# Shaping a minibinder for an RCK C-terminal domain

A lone tryptophan sits among the mostly nonpolar strand residues of this binding site, with helices and loops alongside. The target is an RCK C-terminal domain-containing protein from Halobacteria, possibly just one domain of it, and the binder is an 84-residue minibinder that meets it with two helices. All structures and binding effects here come from computation, not measurement.

Target sequence: MPITETDLPGVGKKFEIDLEDGKTLVIVTHNTGRRDVFLKADDDADSERLFELSDQLARTVGTILEGAYFQPIKTEDKATTLGDGTNIEWFDVPADSPLEGRSLAEVLADGRIHVAIVAVQRGEDVIPASEPEKRLDEGDTIIAVGTNEDLEQFKTLLSGDDGSGLD

Starting binder: NVEELEKKAEGYLKQIRISIRIIRKIRKQIKKYKNSKENRKKYFFLVSLLILLKEALRYLIRRYIFVKALLEEEKKKEKKKKKQ

Predicted structure:
């Protein structure tokens, strides 16, 4: 197996990962949570430092690398509860939605939104809410978190259909 | 234009408050799943969700600060017009 793990007493752990091109990726995970990443060109070469990551950023990079970055588990628990009265829900943007054509920045600044928008899914792409200049389009899926009441209200805003004549 | 900037600032501040509340709830759920027999997929999903929400919160804070700065500048322009 191409992975070697070595304890570094007082420091952390070192992982050496054989790459397909004959190089070795070296990762040192410090007890502080910091990661240092090096590359060895061959078995006899000195390690070249590539970059370092804080614990928080390393967890984000790891999630992206393993492909678990926002793969929804919606088929198991639609409107899945996150506990404590908090749920997550996926909303398809319908044709003629009042939100179609608006950017996420415009939507987030709207005083009528009571849910947290996490991301927008477009085909196979997931667009985090931190990248809000994208404009919403028919067929997009908005991923939001809130109470059932707030999520239902958001669904009504998204569809433009509230039955009360709002608008 | 002061009124429009005030509405935007209020909207972003509201979203910041909502995000903080939800993040706190998700952190509690992550702590519970750390020592439970719950599905590992749910644990990692919650961690991923937390990371995305924290990044969204950082963006909201930057937008709020930016809009507040613009609002302060527009208020100064209105005060100068009033003195004339």
């Amino acid at each position: 197996m191409p992975i070697t793990e070595t304890d570094l007493p007082g420091v952390g752990k070192k992982f050496e990962i054989d790459l397909e091109d004959g190089k070795t990726l070296v990762i040192v995970t410090h007890n502080t949570g910091r990661r240092d990443v090096f590359l060895k060109a061959d078995d006899d070469a000195d390690s070249e430092r590539l970059f370092e990551l804080s614990d928080q950023l390393a967890r984000t990079v790891g999630t992206i690398l393993e492909g678990a970055y926002f793969q929804p588990i919606k088929t198991e628990d639609k409107a899945t509860t996150l506990g404590d009265g908090t749920n997550i829900e996926w909303f398809d943007v319908p044709a003629d939605s009042p939100l179609e054509g608006r950017s996420l920045a415009e939507v987030l600044a709207d005083g009528r939104i009571h849910v947290a928008i996490v991301a927008v899914q477009r085909g196979e792409d997931v667009i985090p809410a931190s990248e809000p200049e994208k404009r919403l389009d028919e067929g997009d899926t908005i991923i939001a978190v809130g109470t059932n009441e707030d999520l239902e209200q958001f669904k009504t805003l998204l569809s433009g259909d509230d039955g009360s004549g709002l608008d | 234009n002061v009124e429009e900037l005030e509405k935007k600032a209020e909207g972003y501040l509201k979203q910041i408050r909502i995000s903080i509340r939800i993040i706190r709830k998700i952190r509690k759920q992550i702590k519970k799943y750390k020592n439970s027999k719950e599905n590992r997929k749910k644990y990692f999903f919650l961690v991923s969700l937390l990371i995305l929400l924290k990044e969204a919160l950082r963006y909201l804070i930057r937008r709020y600060i930016f809009v507040k700065a613009l609002l302060e500048e527009e208020k100064k322009k209105e005060k100068k017009k009033k003195k004339q």

Each step mutates the baseline, meaning the best design so far. Residues belong to the binder unless identified as the target's.

## 1. L49E/A56S

Is predicted binding increased, decreased or unchanged by L49E/A56S?

Decreased, by a wide margin, so the baseline stays. On helix 2, L49 rests against target L82, I88, V118 and V145, while A56 only grazes target I117, A129 and S130. The variant cannot be placed reliably. Burying a charge in that greasy patch is a plausible cause, though the serine may contribute.

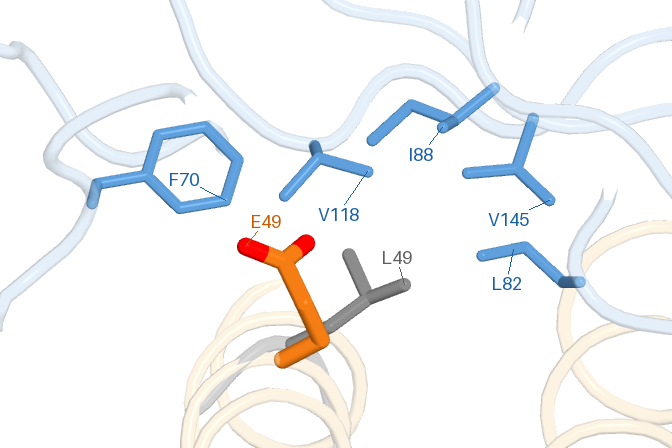
L49E overlaid on the earlier pose, with the old side chain gray, the new one orange and target F70, L82, I88, V118 and V145 blue. Dashes in these pictures mark polar contacts in a single prediction; the text goes by what most predictions agree on, which may be fewer bonds.

## 2. Q15M/I18V

Is it true that Q15M/I18V would leave binding unaffected?

No, predicted binding drops, and the pair is discarded. On helix 1, Q15 hydrogen-bonds to the backbone of target I113 and V115. Methionine still touches target L108 but cannot replace those bonds. The shorter V18 also loses target A116, so either change could be responsible.

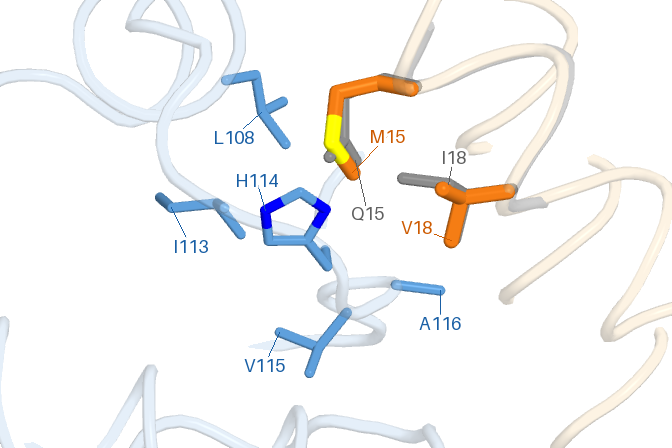
Q15M/I18V beside target L108, I113, H114, V115 and A116.

## 3. I22F/L49Y

How does I22F/L49Y change affinity for the target?

Modelled affinity stays about level, and the baseline holds. F22 keeps target V145 and trades target A116 for T86 and G146. Y49 keeps target I88 and V118, exchanging target L82 and V145 for I73 and I143. Other contacts come and go, suggesting that the surface accommodates these rings without rewarding them.

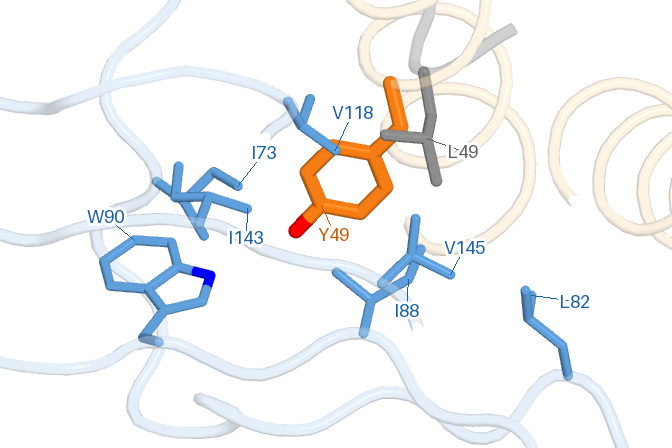
L49Y among target I73, L82, I88, W90, V118, I143 and V145.

## 4. K25E/F45W

Is the K25E/F45W variant going to bind the target worse?

Yes, far worse in the prediction, so it is dropped. K25 lies against target T86, whereas E25 brings a negative charge near target D84. W45 keeps target W90 but leaves target F70 and I88 for P72 and I73. The binder shifts, and L49 loses target V145. Repulsion and added bulk may both play a part.

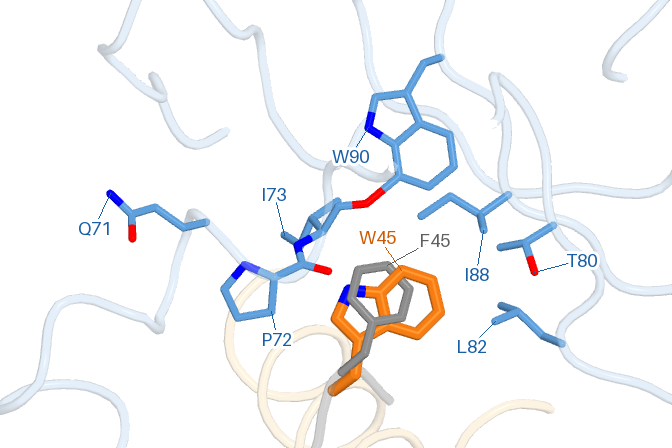
F45W with target P72, I73, L82, I88 and W90.

## 5. L53F/L60P

Does L53F/L60P make the binder bind better?

No, it is predicted to bind much worse, and neither mutation is kept. L53 touches target V118 and L60 touches target L108, but the variant has no trustworthy bound arrangement. Proline lacks the backbone hydrogen a helix relies on and may distort helix 2; the larger F53 could also crowd the interface.

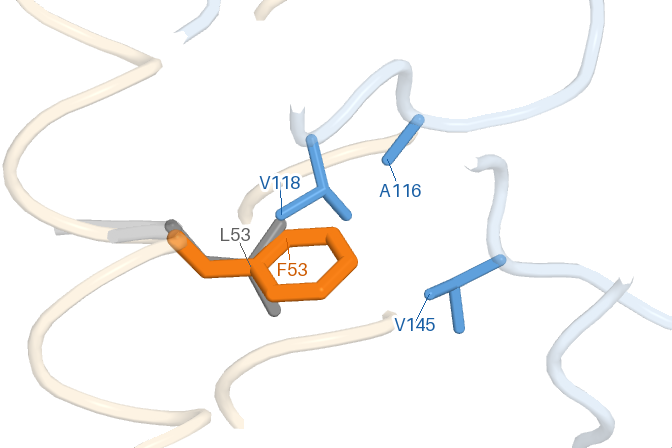
L53F overlaid on the earlier pose, near target A116, V118 and V145.

## 6. Q15I/L49Q

Would you class binding after Q15I/L49Q as increased, decreased or unchanged?

Sharply decreased, as computed, so the baseline stands. With no dependable pose, only the old contacts offer clues. Isoleucine cannot make Q15's hydrogen bonds to the target backbone, and glutamine puts a polar group where L49 meets hydrophobic side chains. Both readings fit earlier steps, but neither is isolated.

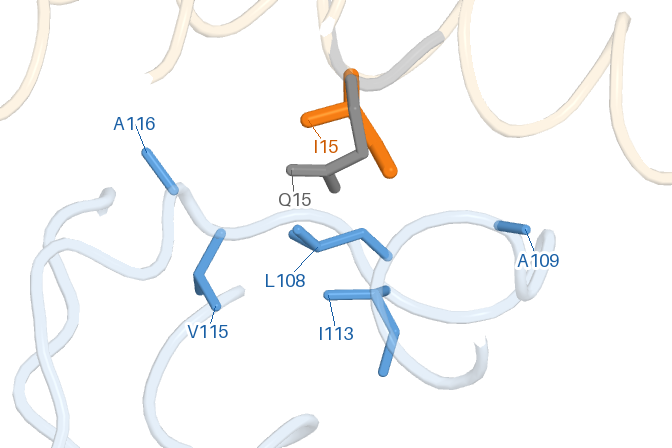
Q15I overlaid on the earlier pose, near target L108, A109, I113, V115 and A116.

## 7. I22V

Would I22V leave binding unaffected?

Yes, essentially, according to the prediction, and I22 stays. Valine is one carbon smaller yet still reaches target A116 and V145, so that carbon appears to add little.

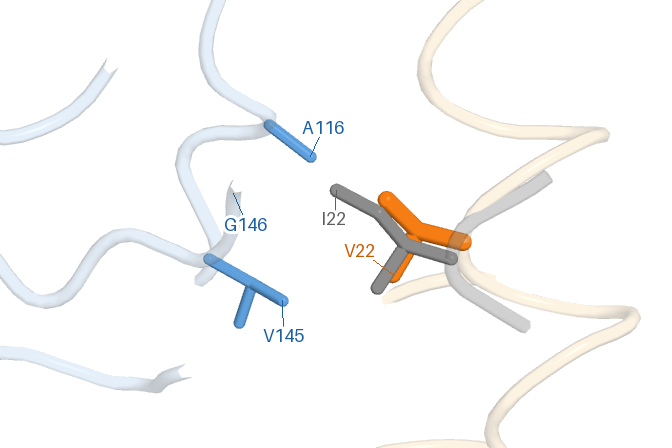
I22V beside target A116, V145 and G146.

## 8. I18L

What does I18L do to affinity?

Predicted affinity hardly moves, so I18 remains. Leucine keeps target V115 and A116 but loses target H114. K14 also stops leaning on that histidine, and L49 loses target V145. These particular contacts seem to have some slack.

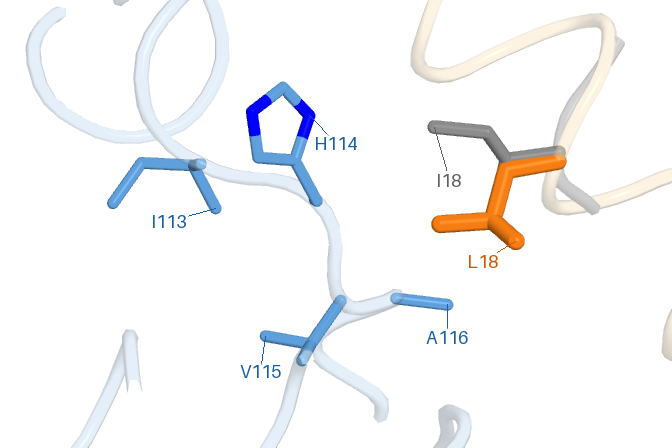
I18L beside target I113, H114, V115 and A116.

## 9. Y59Q

Will the Y59Q variant bind the target worse?

No, it is predicted to bind better and becomes the baseline. On helix 2, glutamine meets target loop residues S130 and P132, just as tyrosine does. Nearby, A56 now settles against target A129, and R63 forms a salt bridge with target E133. The slimmer side chain may let its neighbours approach this loop more closely.

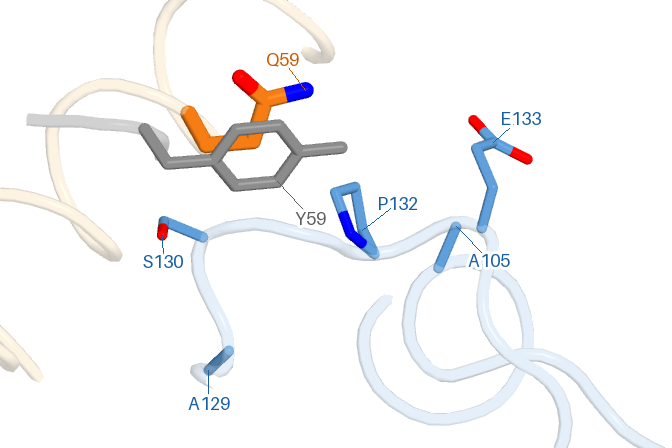
Y59Q with target A105, A129, S130, P132 and E133.

## 10. S48E/L49I

Does S48E/L49I improve binding?

Yes, computed binding goes up, and both mutations join Y59Q in the baseline. S48 only brushes target T63, whereas the longer E48 lies against target Y69. I49 retains target V118 but gives up leucine's contacts with target F70, L82, I88 and V145, and I51 loses target T60. The reach to the tyrosine may help, but the contacts do not readily explain the gain, and neither mutation can claim it alone.

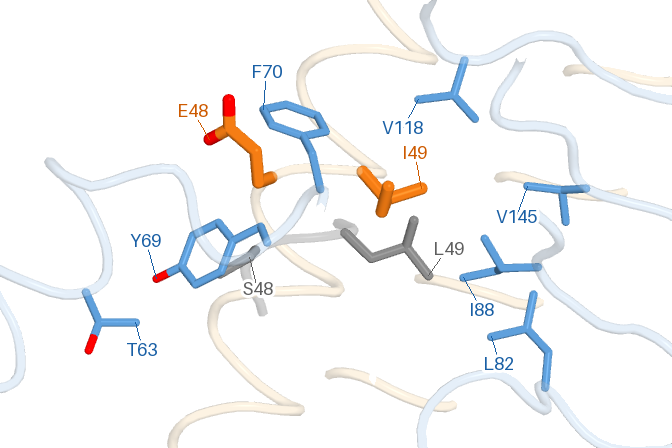
S48E/L49I with target T63, Y69, F70, L82, I88, V118 and V145.

## 11. K8R/I51Q

Does K8R/I51Q increase binding, decrease it or leave it unchanged?

Predicted binding is roughly unchanged, so the pair is not adopted. R8 preserves lysine's positive charge and its contact with target A109. Position 51 has no stable partner before or after. I49 picks up target I88 without evident benefit.

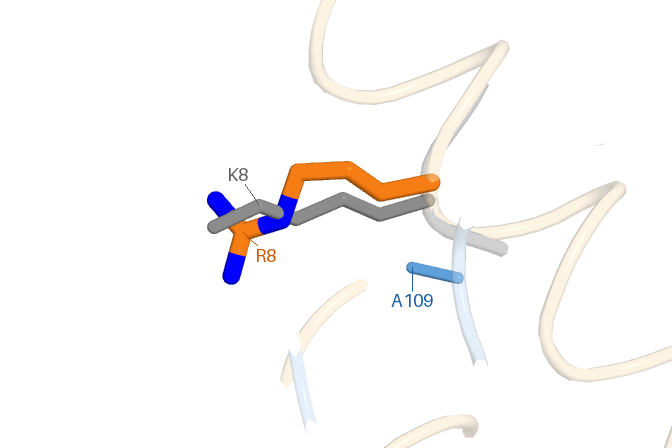
K8R next to target A109.

## 12. I18V/R63E

Is it true that I18V/R63E would make no difference to binding?

Yes, next to none is predicted, and the baseline stays. Here V18 keeps target H114, V115 and A116, while E63 keeps target P132 but loses target A105. K14 loses its hydrogen bond to the backbone of target G111 and its contact with target H114, as K42 gains a bond to the backbone of target T81. Tolerance of V18 points toward Q15M as the problem in step 2, although the backgrounds differ.

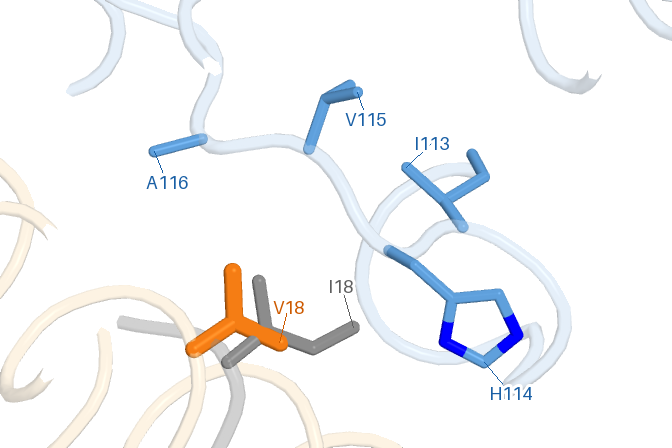
I18V beside target I113, H114, V115 and A116.

## 13. I51Q

How does I51Q alone change affinity?

It is expected to leave affinity much as it is, so I51 stays. Neither side chain engages the target consistently. A salt bridge appears between K25 and target D84, with no clear advantage.

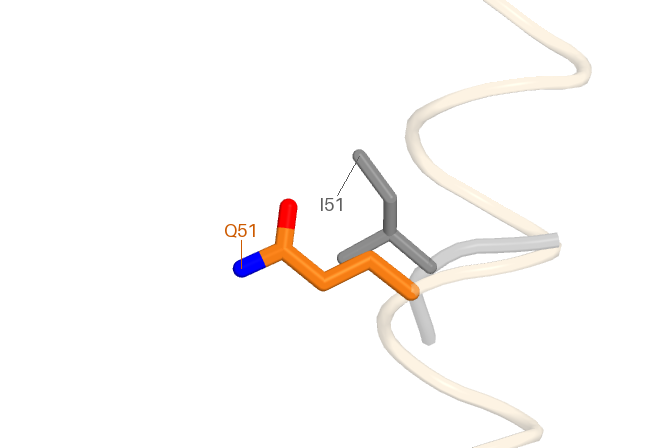
I51Q, with no target residue close enough to draw.

## 14. I22V/K41R

Is I22V/K41R going to weaken binding?

No, the variant is modelled to bind about equally and is set aside. V22 again preserves the contacts with target A116 and V145. On helix 2, K41 has no lasting partner and R41 merely skims target T63, so the interface changes little.

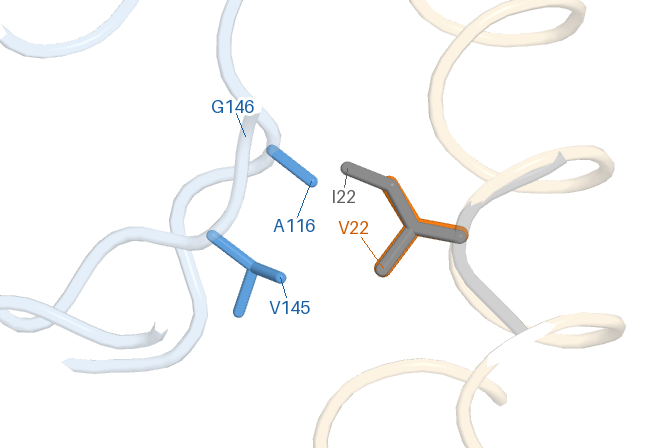
I22V with target A116, V145 and G146.

## 15. K54Q

Does K54Q make the binder hold the target more tightly?

No, predicted binding stays about the same, and K54 remains. This helix 2 position makes no persistent contact as either residue, which probably explains why its charge is dispensable.

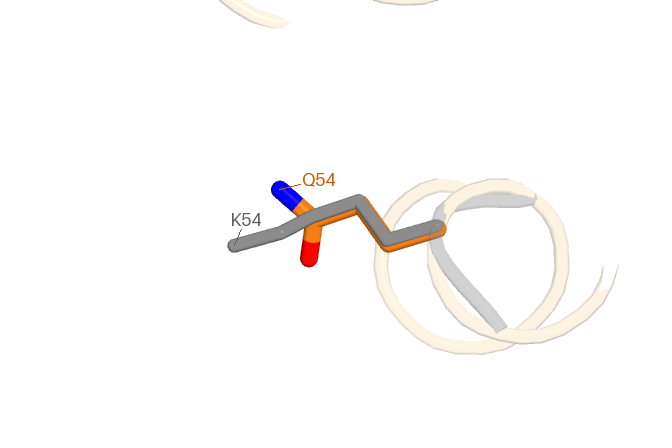
K54Q, with the old binder overlaid on the new pose and no target residue close enough to draw.

## 16. E10Q

Is binding increased, decreased or unchanged with E10Q?

Essentially unchanged in the prediction, so the baseline holds. The mutation removes a negative charge from helix 1, at a position where neither side chain stays in touch with the target.

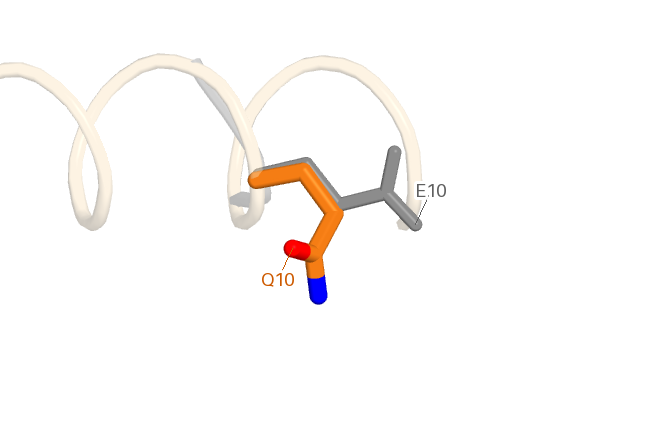
E10Q, with the old binder overlaid on the new pose and no target residue near enough to show.

## The resulting design

The best design overall is the baseline from step 10, carrying S48E/L49I/Y59Q. It is predicted to bind better than the starting binder, and its interface is modelled with confidence.

Final binder: NVEELEKKAEGYLKQIRISIRIIRKIRKQIKKYKNSKENRKKYFFLVEILILLKEALRQLIRRYIFVKALLEEEKKKEKKKKKQ

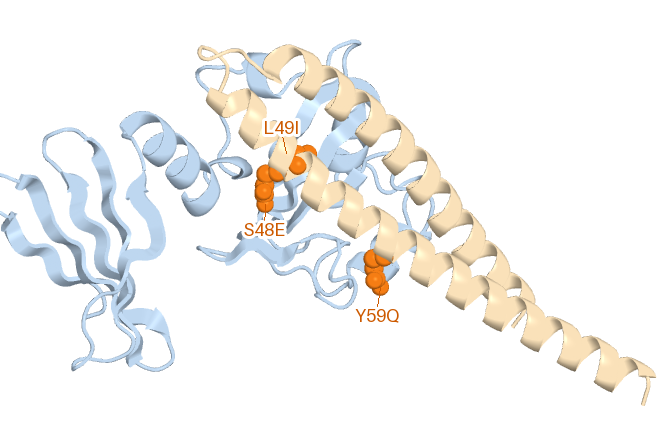
The whole final complex, with the target pale blue, the binder pale orange and the S48E/L49I/Y59Q side chains as orange spheres.

## What this target wants

On helix 1, the predictions favor hydrogen bonds to the target backbone alongside nonpolar packing. Y12 bonds to target A105, K14 to target G111, and Q15 to target I113 and V115. Glutamine looks worth keeping at 15, since both nonpolar replacements fare worse, though each comes with a second mutation. Positions 18 and 22 suit hydrophobic side chains against target V115, A116 and V145, with some freedom of shape. Further along, K25 meets target T86, while I26 and Q29 meet target L82.

On helix 2, they favor a hydrophobic face: F44 against target T60 and I64, F45 against target I88 and W90, I49, L52 and L53 around target V118, and L60 against target L108. Glutamine at 59, beside target S130 and P132, is the only gain traced to a single mutation. Glutamate at 48, against target Y69, is favored together with isoleucine at 49. The changes tried at 8, 10, 41, 51 and 54 make little difference.

The predictions argue against glutamate or glutamine at 49, an acid at 25 near target D84, tryptophan at 45, and phenylalanine at 53 with proline at 60. Each warning comes from paired mutations, so blame for any single residue remains an inference.